A proline sits in a loop at one end of the site we are looking at, on the enamine deaminase RidA from Streptomycetaceae. From there, the site runs along a helical face rich in alanine, valine and leucine to an asparagine in another loop.

Here is the target: MTANISRINPDQLHETPGYHHITVVETGRTAYLAGQCPLDRDGSLVGPGSLEAQVDQVVVNALAALAAVNAQPRHVVRSVIYVRSEEREDLGLAWHRLTASALGPAFTSASTLLGVAQLGFTGQLVELDLTVALPD

And here is our starting minibinder, 70 residues long: GKIENLDEIWVEVLAFKNRSGDNLHVIMVAYRDKKGDKYVVAPQLYNASDPDFDYDKVIAEFEKIAEELR

Backbone model:
Amino acid sequence: MTANISRINPDQLHETPGYHHITVVETGRTAYLAGQCPLDRDGSLVGPGSLEAQVDQVVVNALAALAAVNAQPRHVVRSVIYVRSEEREDLGLAWHRLTASALGPAFTSASTLLGVAQLGFTGQLVELDLTVALPD
Amino acid sequence: GKIENLDEIWVEVLAFKNRSGDNLHVIMVAYRDKKGDKYVVAPQLYNASDPDFDYDKVIAEFEKIAEELR
């Protein structure tokens, strides 16, 4: 097997909705992206009051960050998704929107989805933390 | 679904290069409400250096999305 990145779901663990329990990286350079926030280039919040619009802006920003290191969504080996909400339904909305987006292949690796009380920018509802195994 | 309190709606293209020199485009629908707040919808990534990339066809698809939201 020549694949550098392996995604594994052992039979002993529950079925997952697209992510894998284990992602193994054999070798190479790793990029740690800063948490991607729903801000535009000027630092202004895009999508105030709308989780869906903020997810879409985070997708824009994550795609730009991946491109800057010559990576594609499939090279993401770890993701953490933070949603500011006490409602489980909002977590599901964020997950489904992310997985259906252009960033969707990023969420086939190891992933964590959390509701949190606050995020760092005023009005911010979502933040995405990505770890990337850089291609050759 | 129509956007309530819509001021302006457009197709937005964010163009940049990766380290390999490919021209990449993130294309989306963007709008501004009457309060001046910006929103984006349905961002997609395209490799504009791909010889099969048809800019006008892709833009037309996003213009349809924008019209449906108007």

Every structure here is computer-generated, and every effect on binding is predicted from those structures, not measured.

That proline is target P48, and binder D37 and Y39 rest against it. Binder F16, V26, M28, V40, P43 and L45 cover the target helix, while binder N18 and S20 hydrogen-bond to the asparagine, N70. Each variant is made from the running best, which is initially this design.

Variant 1: N18→Y/L24→A/A42→I

With N18→Y/L24→A/A42→I applied, binding to the target is predicted to be reduced. The new tyrosine lies against target A67 and N70, but gives up the hydrogen bond that N18 makes to N70. Binder position 24 still only grazes target A67, and position 42 keeps its backbone bond to target D56. The lost hydrogen bond is a plausible cost, though we cannot separate the three substitutions.

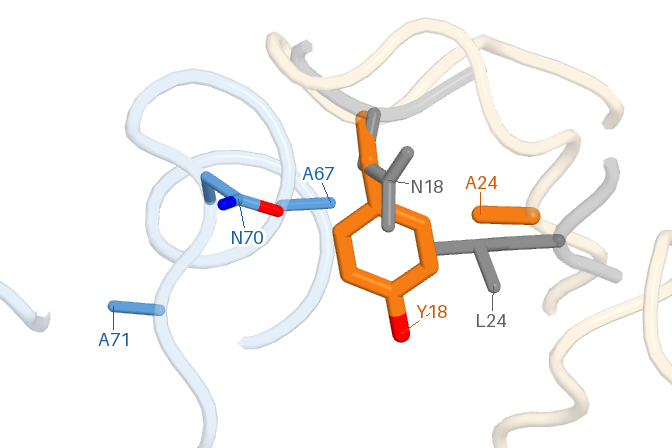
N18→Y/L24→A near target A67, N70 and A71, with old side chains in gray, new ones in orange and target residues in blue. These views use one predicted model apiece and draw its polar contacts as dashes; a bond that most other predictions lack is treated as absent in the text.

Variant 2: F16→A/V26→L

Predicted binding after F16→A/V26→L deteriorates sharply. In the running best, F16 covers target A64 and A67, and V26 meets target V60 and L63. The variant cannot be placed reliably, so we have no new contacts to read. Alanine may simply be too short to cover that patch, or the larger leucine may fit poorly.

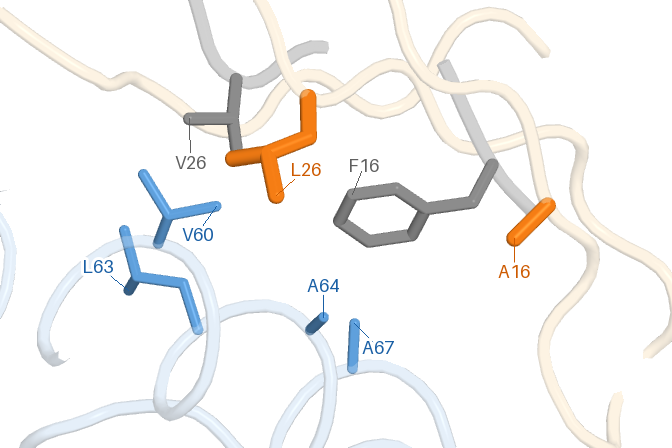
F16→A/V26→L beside target V60, L63, A64 and A67.

Variant 3: R19→W/D37→V

Once R19→W/D37→V is introduced, the design is expected to be a weaker binder. Tryptophan removes a positive charge near target R29 and settles against target R29, V69 and L134, which sounds attractive. But the whole binder shifts. V37 lacks the aspartate's contact with target P48, binder K38 loses its backbone hydrogen bond to target G47, and binder Y39 comes off that glycine too. Gains at one end seem to be outweighed at the other.

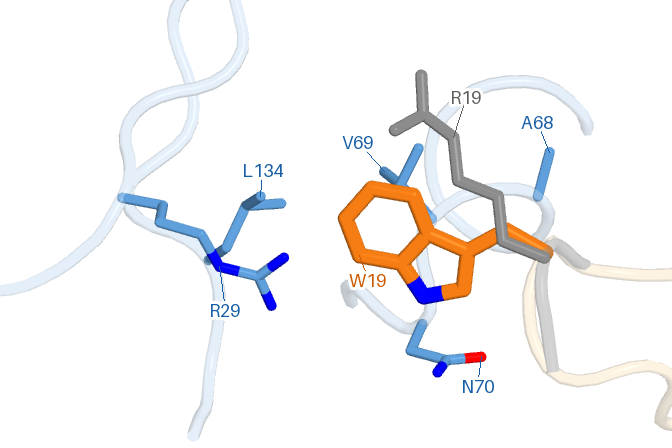
R19→W among target R29, A68, V69, N70 and L134, with the old binder laid onto the new pose.

Variant 4: L14→I/D37→E/Y39→H

With L14→I/D37→E/Y39→H applied, computed binding is greatly reduced, and no trustworthy pose emerges. Think about what Y39 does beforehand: it contacts target G47, P48, S50 and A53, and hydrogen-bonds to the P48 backbone. A smaller, more polar histidine may not manage all that, although the other two substitutions could contribute.

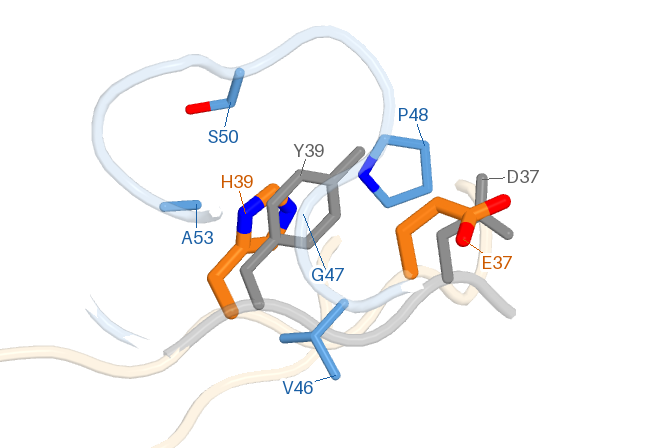
D37→E/Y39→H beside target G47, P48, S50 and A53.

Variant 5: F16→S/N18→K/L45→A

Binding after F16→S/N18→K/L45→A is predicted to deteriorate. The new arrangement is uncertain, but we know what is removed: hydrophobic side chains covering target L63, A64 and A67, and an amide bonded to target N70. Serine and alanine probably leave more of the helix exposed.

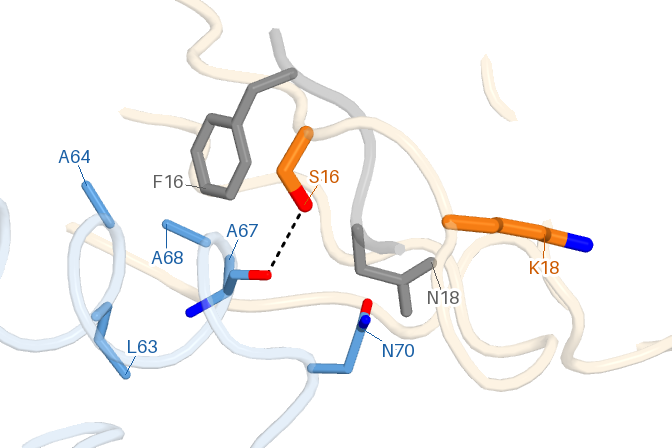
F16→S/N18→K near target L63, A64, A67 and N70.

Variant 6: K38→M/L45→M

Once K38→M/L45→M is introduced, we have a much weaker predicted binder, with no dependable pose. Binder K38 bonds to target G47 through its backbone, which methionine could also do, and binder L45 touches target L63, a reasonable partner for methionine. The old contacts do not explain a loss this large.

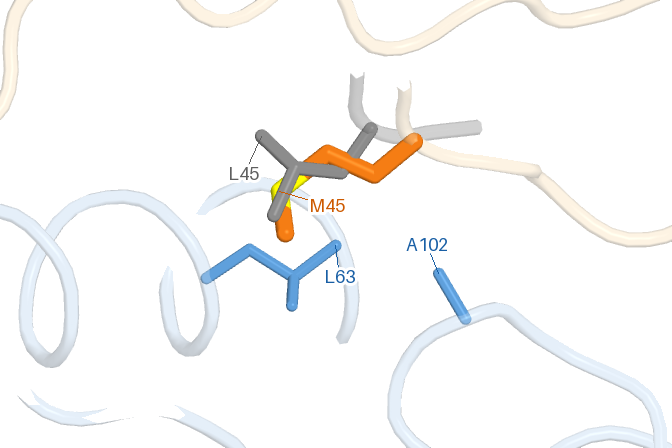
Binder L45→M beside target L63 and A102.

Variant 7: F16→M/Y39→H/V40→I

With F16→M/Y39→H/V40→I applied, modelled binding is strongly reduced, and the binder's placement is unresolved. The original residues span the site, from target V46 and P48 to target A67. This is the second large loss involving histidine at binder position 39, which casts suspicion on it, but it is never changed alone.

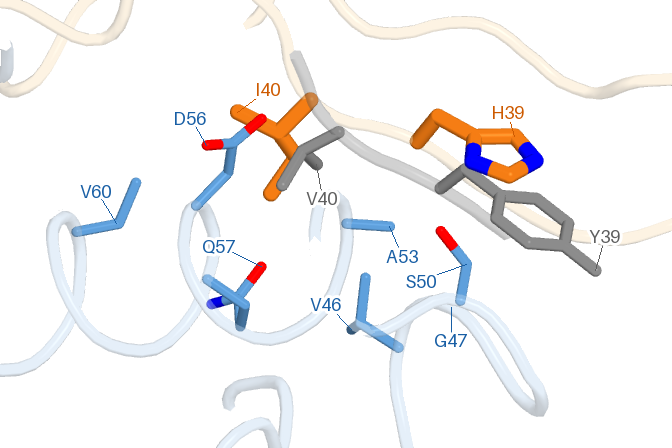
Y39→H/V40→I near target V46, G47, A53, D56 and Q57.

Variant 8: F16→N/D37→F

Computed binding after F16→N/D37→F deteriorates severely. A polar amide replaces the ring over target A64 and A67, whose methyl groups offer it no hydrogen bond. Meanwhile, a bulky ring replaces the aspartate beside target P48. Either could hurt, and without a credible pose that remains an inference.

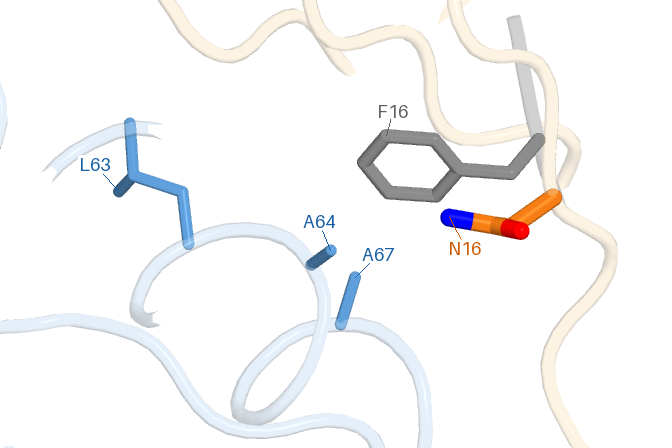
F16→N opposite target L63, A64 and A67.

Variant 9: N18→I/L24→G

Once N18→I/L24→G is introduced, the design is predicted to bind far more weakly, and its position on the target is uncertain. Isoleucine cannot reproduce the asparagine's hydrogen bond to target N70. Binder L24 hardly reaches the target, but it sits in a strand, where glycine is generally destabilizing, so the fold itself may suffer.

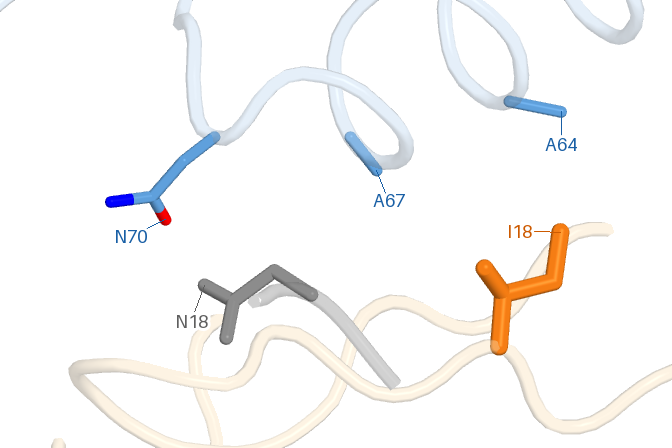
N18→I near target A64, A67 and N70, with the variant laid onto the earlier design's pose.

Variant 10: L14→F/R19→A/S20→T

With L14→F/R19→A/S20→T applied, binding is expected to be reduced. F14 makes fuller contact with target V60 than leucine does. However, A19 loses the arginine's hydrogen bond to the target A68 backbone and its contact with V69, and T20 no longer bonds to target N70. The added packing apparently fails to pay for a looser loop.

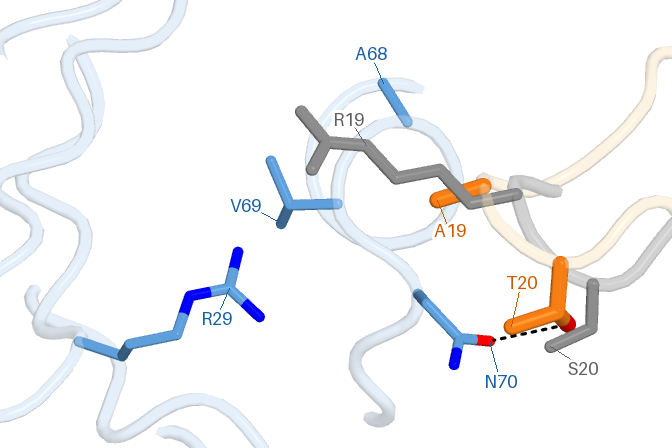
R19→A/S20→T beside target R29, A68, V69 and N70.

Variant 11: F16→L/R19→K

Predicted binding after F16→L/R19→K improves greatly. Leucine covers the same target alanines, A64 and A67, with less bulk. Lysine leaves the arginine's contacts with target A68 and V69, lies against target N70 and bonds to it through the binder backbone. Its charge is also no longer close to target R29. Elsewhere, binder V26 loses contact with target V60. Less repulsion and a better fit over the helix could both contribute. We carry both substitutions forward as the new running best.

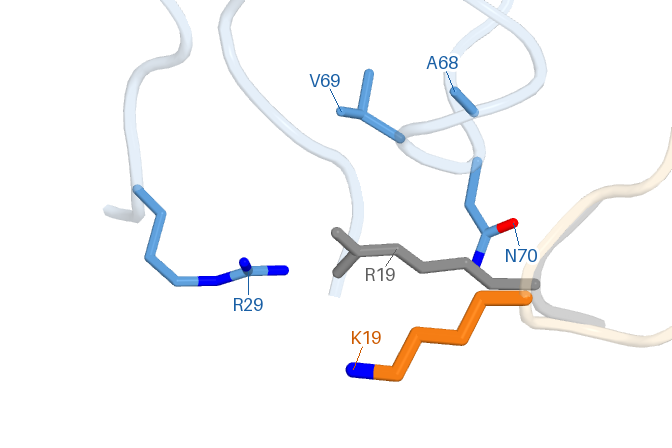
R19→K with target R29, A68, V69 and N70.

Variant 12: L16→M/L45→Y

Once L16→M/L45→Y is introduced, the design becomes a weaker predicted binder than that new running best. M16 still covers target A64 and A67, and Y45 still meets target L63. Binder L24 and V26 even gain contacts, with target A67 and V60 respectively. So the contacts do not account for the decline, and touching more of the target guarantees nothing.

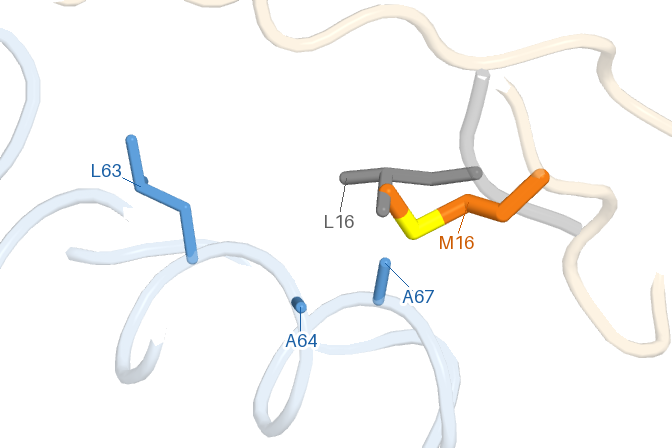
L16→M opposite target L63, A64 and A67.

Variant 13: L16→E/V26→F/Y39→I

With L16→E/V26→F/Y39→I applied, predicted binding falls steeply, and no reliable pose is found. Glutamate brings a charge to the position facing target A64 and A67, phenylalanine adds bulk by target L63, and isoleucine removes the aromatic side chain beside target P48. Each is a plausible liability.

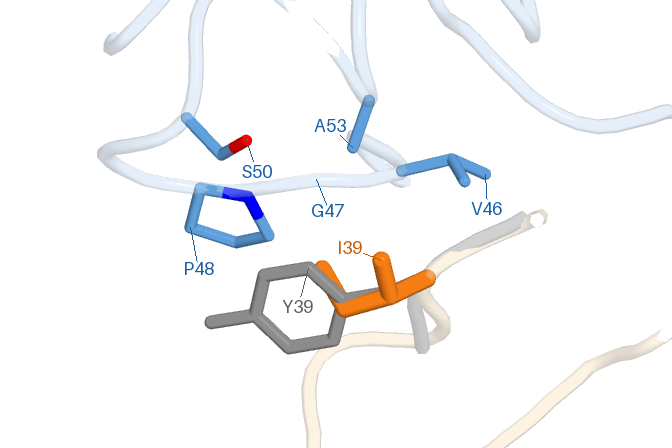
Y39→I near target G47, P48, S50 and A53, with the variant laid onto the earlier design's pose.

Variant 14: V40→I/V41→A/A42→W

Modelled binding after V40→I/V41→A/A42→W improves. Yet the partners stay the same: I40 lies against target V46, D56 and Q57, A41 skims target D56 and R97, and W42 keeps the backbone bond to D56. Binder V26 loses its contact with target L63. Isoleucine may fill its space better, but the contacts do not identify a cause, and they show no new packing for the tryptophan. All three substitutions join the running best.

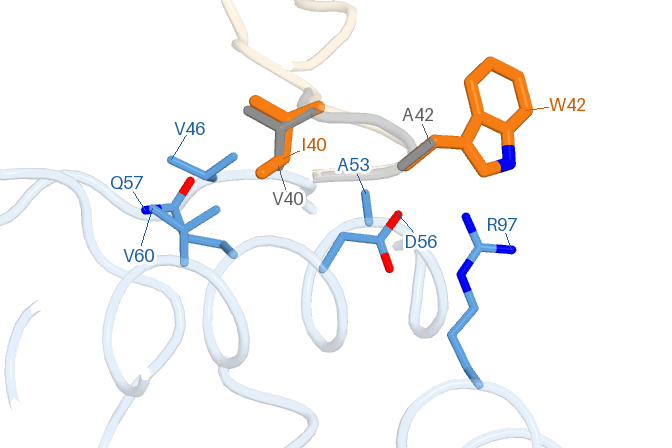
V40→I/A42→W among target V46, D56, Q57, V60 and R97.

Variant 15: N18→H/K38→E/A41→D

Once N18→H/K38→E/A41→D is introduced, the design is computed to be a far weaker binder. H18 preserves the hydrogen bond to target N70, and E38 the backbone bond to target G47. Now consider the charges. Binder E38 lies near target D40, and binder D41, despite forming a salt bridge with target R97, lies near target D56. Repulsion between these acids probably outweighs the salt bridge.

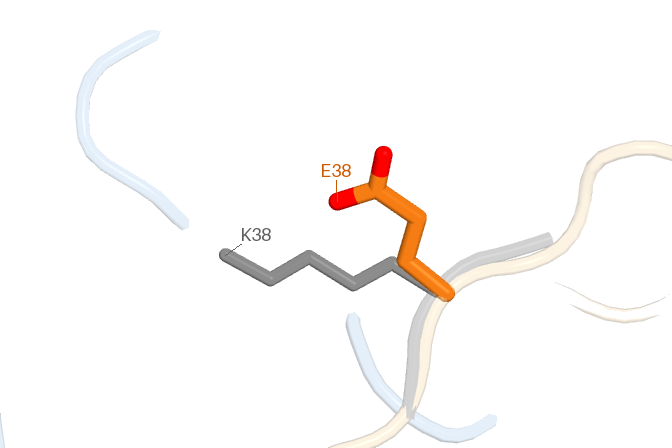
K38→E on the binder, with no target residue close enough to be drawn.

Variant 16: N18→Y/K19→Y/L45→Q

With N18→Y/K19→Y/L45→Q applied, predicted binding is reduced. Y18 trades the hydrogen bond with target N70 for one to the target A71 backbone, while Y19 stays against N70. Q45 puts a polar amide beside hydrophobic target L63, which binder V26 touches again. The exchanged bond or the polar mismatch could explain the loss.

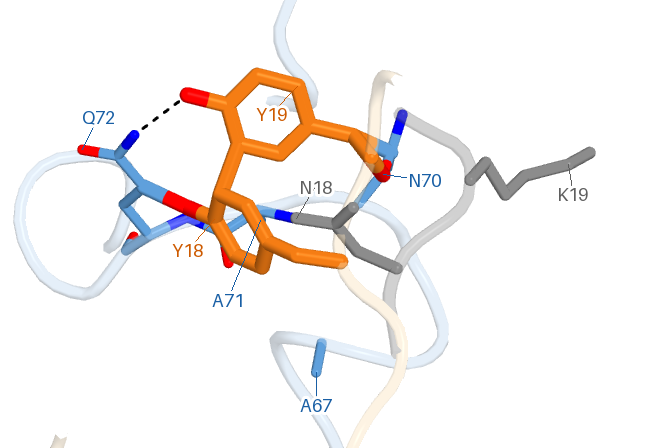
N18→Y/K19→Y near target A67, N70, A71 and Q72.

Variant 17: L16→F/A41→V

Binding after L16→F/A41→V is predicted to deteriorate sharply. Both substitutions restore starting residues, and neither changes partners: F16 covers target A64 and A67, and V41 only brushes target D56 and R97. The contacts offer no explanation, but at least one of L16 and A41 evidently suits this design much better than its predecessor.

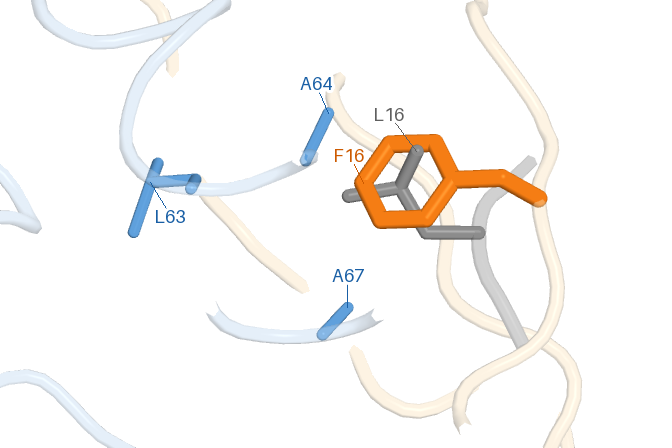
L16→F beside target L63, A64 and A67.

Variant 18: N18→Q/A41→M

Once N18→Q/A41→M is introduced, expected binding is neither appreciably tighter nor weaker, and the running best stays. Q18 lies against target A67 and N70 without the hydrogen bond, M41 makes only glancing contact with target D56, and binder V26 regains target L63. So that hydrogen bond seems dispensable, or can be compensated, and position 41 need not be tiny.

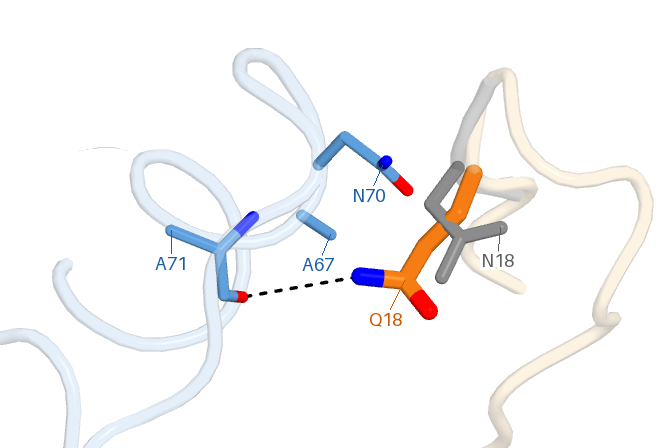
N18→Q near target A67, N70 and A71.

Variant 19: N18→D/K38→Q/Y39→W

With N18→D/K38→Q/Y39→W applied, modelled binding is greatly reduced. D18 scarcely reaches target A67 and N70, and Q38 loses the backbone bond to target G47. W39 still meets target G47, S50 and A53, but loses both the packing and the hydrogen bond with P48. Loosening both ends of the interface together is the likely cost.

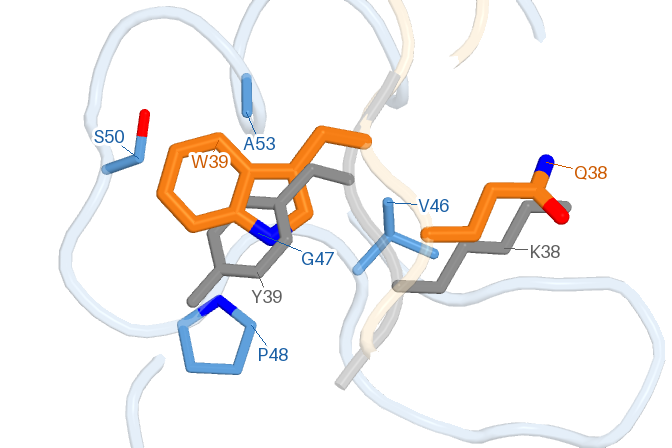
K38→Q/Y39→W beside target V46, G47, P48, S50 and A53.

The best design overall is therefore variant 14, carrying F16→L/R19→K/V40→I/V41→A/A42→W. It is predicted to bind far better than the start, and its interface is modelled with confidence.

Here is its sequence: GKIENLDEIWVEVLALKNKSGDNLHVIMVAYRDKKGDKYIAWPQLYNASDPDFDYDKVIAEFEKIAEELR

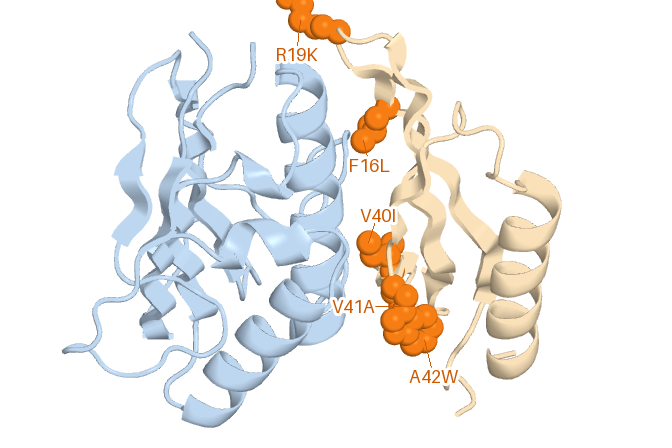
The whole final complex, with the target in pale blue, the binder in pale orange and the side chains that differ from the start as orange spheres.

So what does this target want from a binder? Since every variant combines substitutions, our answers for single positions are inferences. Along the target helix, the predictions favor moderately sized hydrophobic side chains: leucine at binder 16 over target A64 and A67, leucine at binder 45 against target L63, and isoleucine at binder 40 beside target V46, D56 and Q57. Binder M28 and P43, never varied, cover target V60.

At the proline end, they favor tyrosine at binder 39 against target P48, supported by backbone hydrogen bonds from binder 38 to target G47 and from binder 42 to target D56. Around target N70, they favor a neutral amide at binder 18, lysine at 19 and serine at 20.

They disfavor combinations that put tiny or polar residues at binder 16, replace the tyrosine at 39, introduce glycine into the strand at 24, or bring acids near target D40 and D56. Above all, they favor keeping both ends of the site engaged, even when a bulkier side chain offers extra contact at one of them.